# Side-chain swaps in a minibinder against TrpR, YerC/YecD

The target is the bacterial protein TrpR, YerC/YecD.

Target sequence: MKTQFLSNNKETKELRHAVLLLKNADEAARFFRDLLTPEEIREFGRRWSAAQLIDKGVSYRTVARQTGLSTATITRVARWLKKGMGGYALVLKRLKR

Starting minibinder: DKDRLFLLGFMFSFMTSQYDRAEDRLARDPDNETAREMLEAAEEARREAAKDPEDLFEVMAEFFAEMLLIKAKLDAEDAS

Predicted complex (target, then binder):
Amino acid sequence: MKTQFLSNNKETKELRHAVLLLKNADEAARFFRDLLTPEEIREFGRRWSAAQLIDKGVSYRTVARQTGLSTATITRVARWLKKGMGGYALVLKRLKR
Amino acid sequence: DKDRLFLLGFMFSFMTSQYDRAEDRLARDPDNETAREMLEAAEEARREAAKDPEDLFEVMAEFFAEMLLIKAKLDAEDAS
Repeated sequence: MKTQFLSNNKETKELRHAVLLLKNADEAARFFRDLLTPEEIREFGRRWSAAQLIDKGVSYRTVARQTGLSTATITRVARWLKKGMGGYALVLKRLKR
Repeated sequence: DKDRLFLLGFMFSFMTSQYDRAEDRLARDPDNETAREMLEAAEEARREAAKDPEDLFEVMAEFFAEMLLIKAKLDAEDAS
């Protein structure tokens, strides 16, 4: 089922391979700059930071101040974290080992 | 491996951001096929990640690549 929905074209395979070769943050930053706008890269990083802060019990007001995200976005990140459905909880659990 | 964990957090943030974007677009334009494609890809990624696979990074890299191509289509639609 999922393989029928996921593109099996050459472009998808090449992008997947490039991501798998990334060894550190510097390589990732250079790769993402070619594909995403600076604002997009900043947003996705800020969402990850917000997930970590919310998991630690930081108030939404403080999360907004520290990340620069809107309250609406923070609420959406918290929803994903609470539901366990966005994968944030999984990565956070692995970080805490 | 903290670098891989950071990249996972980034990729999940990409996924949640694109899921939220697709939901918002479908609320305004229920017939938008590209937004539906994004929602389906992100939901499949969520479902596979929930299995807590040993190769989570590789699984998420596959979905990240797929969703990047869908995102390019959505961006082109927004620019037109």

All structures and binding effects described here are computed predictions rather than measurements.

## Design 1: F12W and E62L

The complex formed with F12W and E62L is predicted to be about as tight as the starting one. On the binder's first helix, Trp12 stays against target Gly86, Gly87 and Tyr88 but loses Val91. On the third, Leu62 keeps target Arg16 and adds Leu6. These changes may offset each other, and the starting sequence remains the current lead.

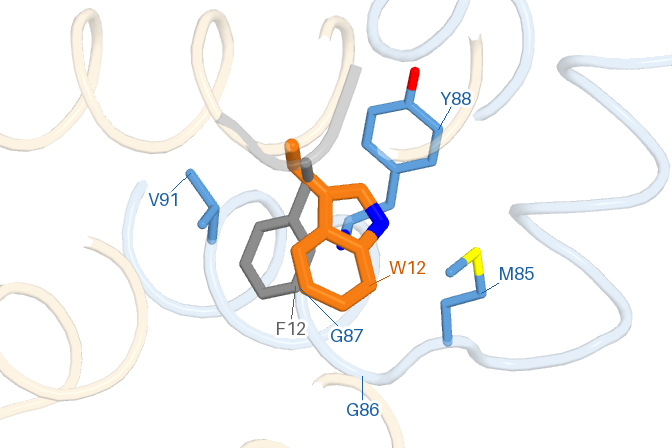
F12W beside target Gly86, Gly87, Tyr88 and Val91, with the old side chain gray, the new one orange and target residues blue. Only one of the repeated predictions is pictured each time, with dashes for its possible hydrogen bonds; the text goes by what most predictions agree on, which may be fewer bonds.

## Design 2: S13P

The S13P variant is expected to bind about as well as the current lead and is not retained. Binder Ser13 hydrogen-bonds to target Tyr88 and the backbone of Phe44 and Trp48, whereas proline simply rests against Phe44 and Trp48. Nonpolar contact apparently can replace those bonds.

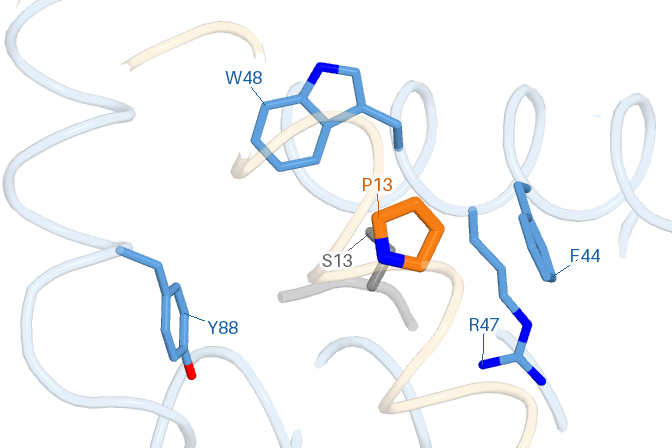
S13P with target Phe44, Arg47, Trp48 and Tyr88.

## Design 3: L7Y, E66M and K71V

For L7Y, E66M and K71V together, the predicted verdict is a loss. Binder Tyr7 adds a hydrogen bond to the backbone of target Ala25, and Met66 gains target Phe5. Val71, however, gives up the lysine's contact with target Leu36 and its salt bridge to Glu40. That could outweigh the additions, although no swap is isolated.

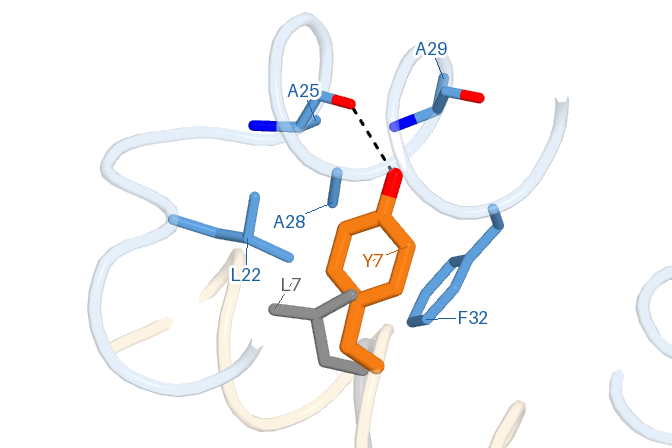
L7Y with target Leu22, Ala25, Ala28 and Phe32.

## Design 4: L68F

With L68F, the complex is likely tighter than with the current lead. Leu68, on the binder's third helix, only grazes target Leu15, Leu35 and Leu36, while phenylalanine settles against them all. The larger ring probably fills hydrophobic space that leucine leaves open. This design becomes the current lead.

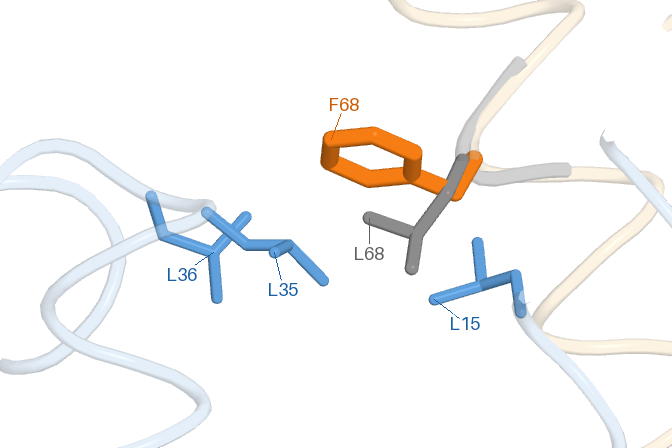
L68F with target Leu15, Leu35 and Leu36.

## Design 5: E66D and K71R

The E66D and K71R variant is predicted to bind far worse. Both swaps preserve charge but change shape. The shorter binder Asp66 largely withdraws from target Phe5 and Leu6, and Arg71 keeps the salt bridge to target Glu40 but loses Leu36. Preserving charge appears insufficient, though the responsible swap is unknown.

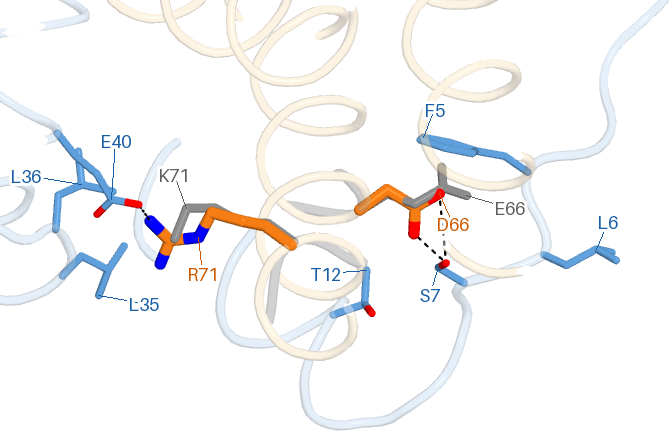
E66D and K71R with target Phe5, Leu6, Leu36 and Glu40.

## Design 6: D3N and F12Y

For D3N with F12Y, the computed verdict is a loss. Binder Asn3 shifts a backbone hydrogen bond from target Ala25 to Lys23, while Tyr12 loses target Gly86 and Val91. The added hydroxyl may suit this patch poorly, but removing the charge at position 3 could also contribute.

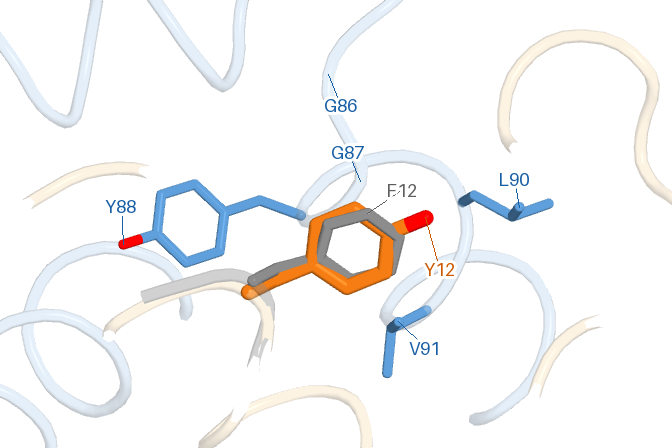
F12Y with target Gly86, Gly87, Tyr88 and Val91.

## Design 7: T16Q

The complex bearing T16Q is predicted to be far looser. Thr16, on the binder's first helix, sits against target Trp80 and Tyr88 and hydrogen-bonds to Arg47 and Tyr88. Glutamine keeps the aromatic contacts and the Tyr88 bond but loses Arg47. Binder Asp20 also loses its hydrogen bond to target Trp80, suggesting that the longer side chain disturbs its surroundings.

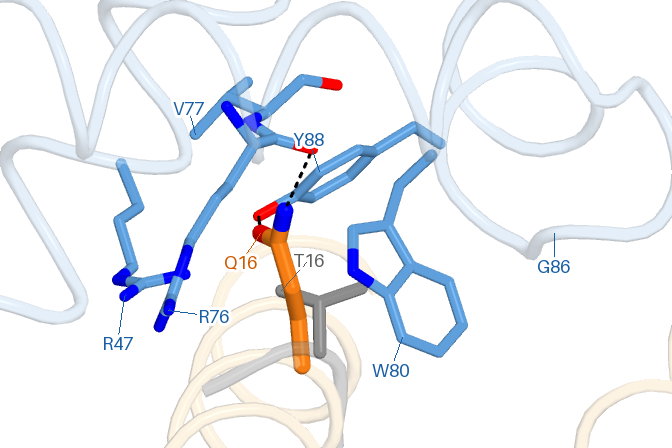
T16Q with target Arg47, Trp80 and Tyr88.

## Design 8: E66A and L69F

The E66A and L69F variant is expected to bind better. Binder Phe69 retains the leucine's contacts with target Glu11 and Thr12 and also reaches Leu15, while Ala66 retreats from target Phe5 and Leu6. Fuller coverage of Leu15 is a plausible cause, as is removing an acid from beside nonpolar residues. Both swaps enter the current lead.

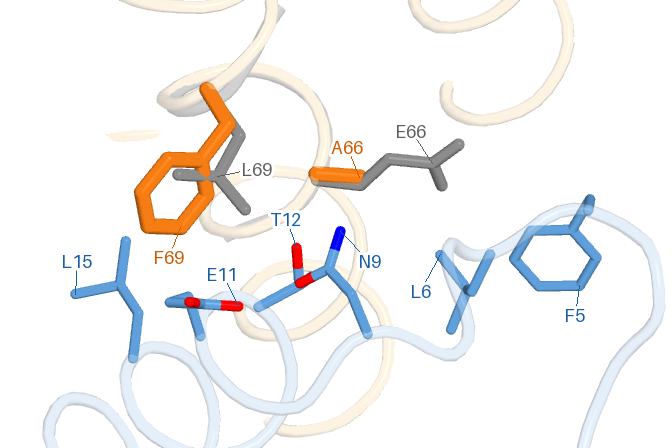
L69F and E66A with target Phe5, Leu6, Glu11, Thr12 and Leu15.

## Design 9: F6Q, A41V and R46Q

For F6Q, A41V and R46Q together, the predicted verdict is a gain. Binder Gln6 replaces a nonpolar contact with target Trp48 by a hydrogen bond. On the second helix, Val41 reaches target Phe5, which alanine does not, and Gln46 keeps target Trp80 while releasing Met85. The credit cannot be divided, and all three swaps join the current lead.

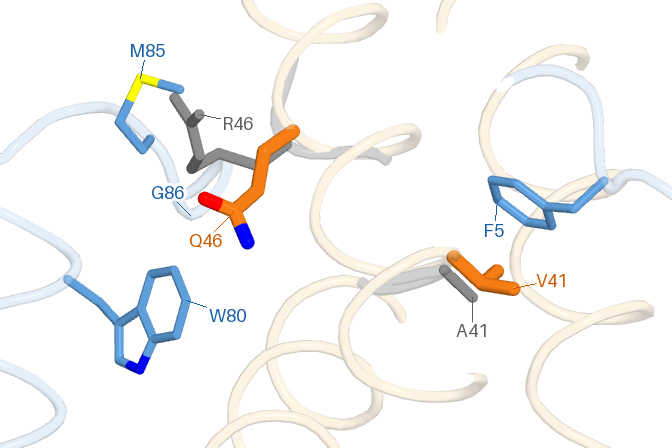
R46Q and A41V with target Phe5, Trp80 and Met85.

## Design 10: T16Q

With T16Q in this updated background, the complex is likely looser than with the current lead. Binder Gln16 again keeps target Trp80 and Tyr88 without bonding to Arg47. The penalty is smaller than in design 7, but its recurrence suggests a local preference for threonine.

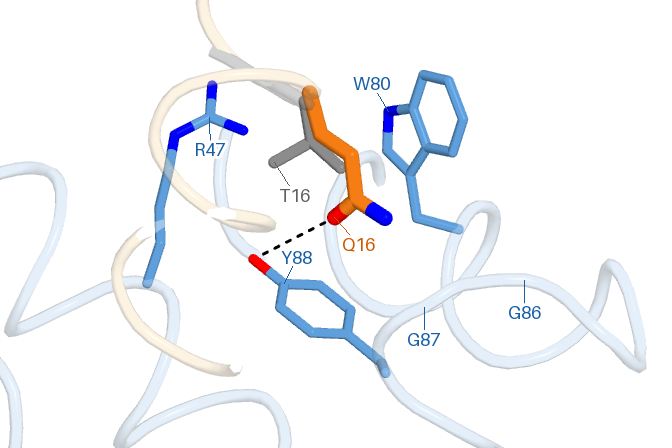
T16Q with target Arg47, Trp80, Gly86 and Tyr88.

## Design 11: T16Q and A66K

The T16Q and A66K variant is predicted to bind worse. Binder Lys66 makes firmer contact with target Thr12 than alanine does, while Gln16 lacks the bond to target Arg47. The outcome resembles that of T16Q alone, so lysine offers no evident compensation.

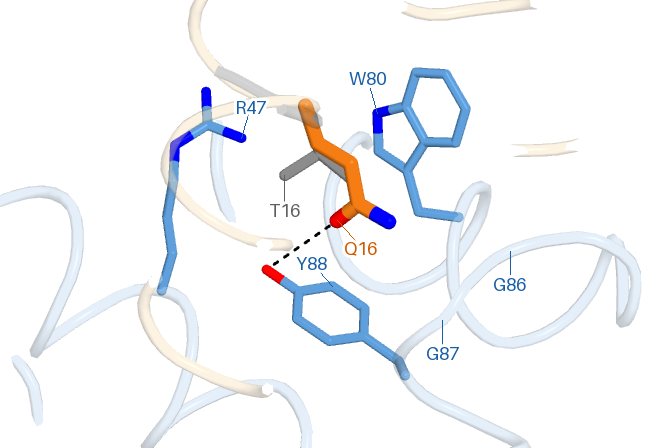
T16Q with target Arg47, Trp80 and Tyr88.

## Design 12: F12I, T16Q and A66K

For F12I, T16Q and A66K, the computed verdict is a loss. Binder Ile12 keeps target Gly87 and Tyr88 but loses Val91, Gln16 again misses target Arg47, and Lys66 only brushes target Thr12. Because T16Q is unfavorable alone, this design says little about isoleucine.

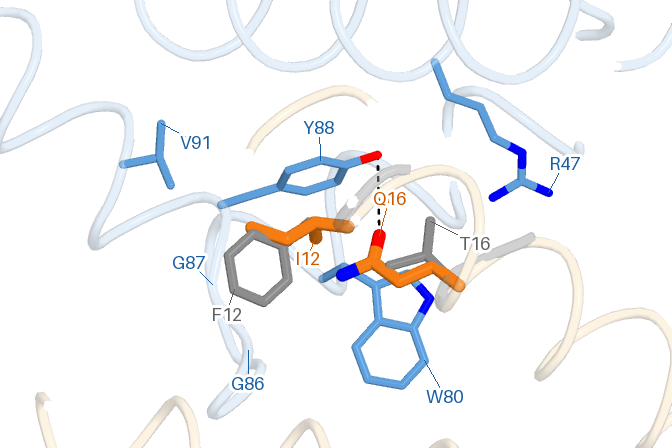
T16Q and F12I with target Arg47, Trp80, Tyr88 and Val91.

## Design 13: A45F and A66K

The complex formed with A45F and A66K is likely looser. Neither alanine nor phenylalanine at binder position 45 engages the target consistently, and Lys66 merely skims target Thr12. Elsewhere, binder Asp52 loses target Leu90 and binder Glu62 loses target Leu6. The swapped residues' own contacts do not explain the result.

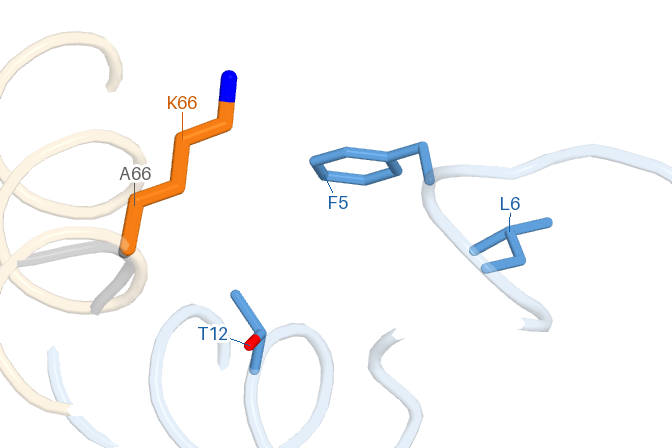
A66K with target Phe5, Leu6 and Thr12.

## Design 14: F69W

The F69W variant is expected to bind about as well, so the current lead keeps phenylalanine. Binder Trp69 covers the same target residues, Glu11, Thr12 and Leu15, and adds a hydrogen bond to the Glu11 backbone. Either ring appears adequate, and the extra bond brings no evident net benefit.

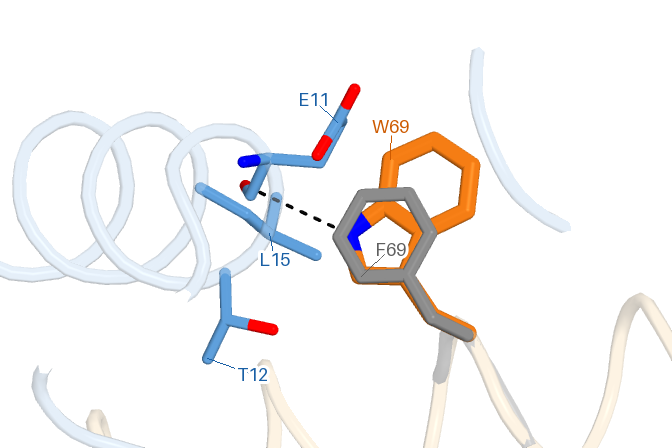
F69W with target Glu11, Thr12 and Leu15.

## Design 15: T16Q and L56V

For T16Q with L56V, the predicted verdict is a large loss. Binder Gln16 forfeits the bond to target Arg47, while Val56, on the third helix, still touches target Leu90 and Arg94. The drop exceeds that for T16Q alone in this background. Valine's shorter reach or lower helix propensity may contribute, although its contact partners are unchanged.

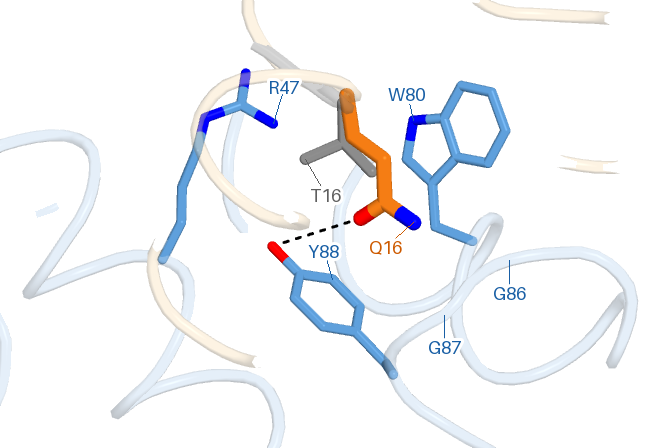
T16Q with target Arg47, Trp80, Gly87 and Tyr88.

## Design 16: S13A

With S13A, the complex is likely no different in strength, and the current lead stands. Binder Ala13 lies against target Phe44, Trp48 and Tyr88 without the serine's hydrogen bonds, which again appear dispensable. Binder Thr16 also loses its bond to target Arg47 here, so that bond alone probably does not explain the T16Q penalty.

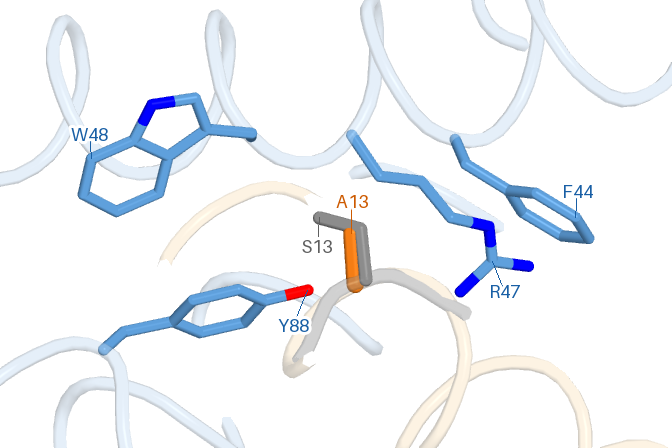
S13A with target Phe44, Arg47, Trp48 and Tyr88.

## Design 17: F10M and D24N

The F10M and D24N variant is predicted to bind far worse. Binder Phe10 occupies a hydrophobic site formed by target Phe32, Leu36, Ile41, Phe44 and Gly45. Methionine keeps Phe44 and Gly45 and gains Trp48, but leaves the rest. Neutral Asn24 also loses the aspartate's salt bridge to target Arg76. Either change could be costly.

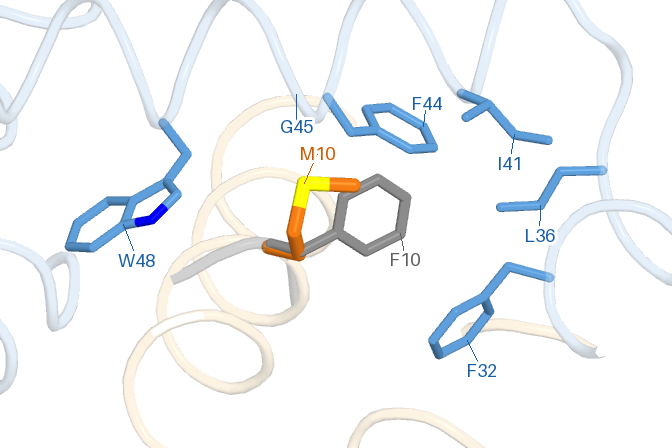
F10M with target Phe32, Leu36, Ile41, Phe44 and Trp48.

## Design 18: T16W and S17W

For T16W with S17W, the computed verdict is a large loss. Binder Trp16 still touches target Trp80 and Tyr88 but loses the hydrogen bonds to Arg47 and Tyr88. Trp17 reaches target Glu40 but loses the serine's bond to Glu43. Binder Phe10 also parts from target Leu36 and Ile41, suggesting that the bulky rings prevent the helix from seating closely.

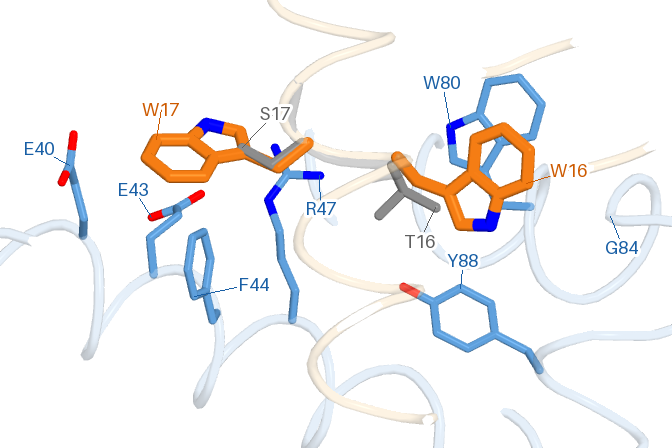
S17W and T16W with target Glu40, Glu43, Arg47, Trp80 and Tyr88.

## Design 19: P53E and A65D

The complex bearing P53E and A65D is likely looser. In a binder loop, Glu53 preserves the backbone hydrogen bond to target Arg94. Asp65 gains a salt bridge and a hydrogen bond with target Arg16, but nearby binder Phe69 loses target Glu11 and Leu15. A charge in this close-fitting site may cost more than it returns, though losing the proline could also matter.

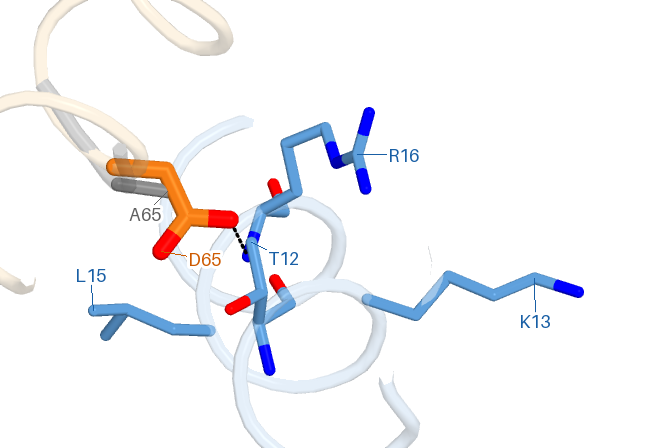
A65D with target Thr12, Leu15 and Arg16.

## The resulting binder

Design 9 is the best overall, carrying F6Q, A41V, R46Q, E66A, L68F and L69F. It is predicted to bind far better than the starting sequence, and its interface is modelled with confidence.

Final sequence: DKDRLQLLGFMFSFMTSQYDRAEDRLARDPDNETAREMLEVAEEAQREAAKDPEDLFEVMAEFFAAMFFIKAKLDAEDAS

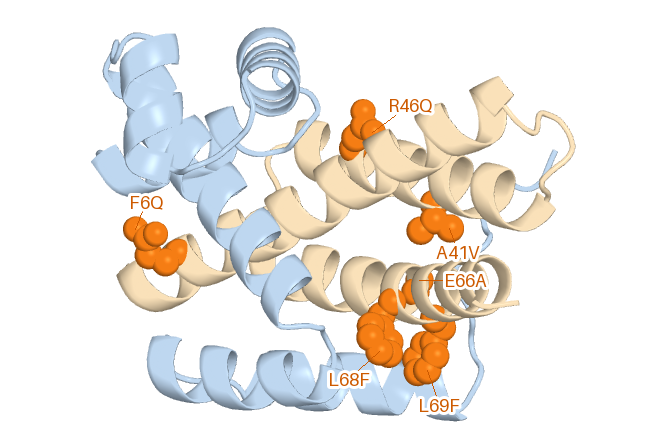
The final complex, with the target pale blue, the binder pale orange and side chains that differ from the start as orange spheres.

## What the target wants from a binder

The predictions favor aromatic side chains against the target's hydrophobic patches. The clearest case is binder Phe68, beside target Leu15 and Leu35. Phenylalanine or tryptophan suits binder position 69, also beside target Leu15. On the first helix, the models retain Phe10 against target Phe32, Leu36, Ile41 and Phe44, and Phe12 against target Tyr88 and Val91.

Compact residues are favored where the helices approach the target closely. Binder position 16 prefers threonine beside target Arg47, Trp80 and Tyr88, while position 13 accepts serine, alanine or proline. With less direct evidence, the predictions support keeping binder Ser17, Leu56 and Ala65, along with the salt bridges from binder Asp24 to target Arg76 and binder Lys71 to target Glu40. Binder Gln6, Val41, Gln46 and Ala66 are supported only as parts of combined swaps.

The predictions most firmly disfavor glutamine at binder position 16. Tryptophans at 16 and 17, methionine at 10 and aspartate at 65 also appear best avoided, although each is tested only alongside another swap. Overall, the models favor filling hydrophobic space without crowding neighboring contacts, and an added hydrogen bond or salt bridge does not by itself ensure tighter predicted binding.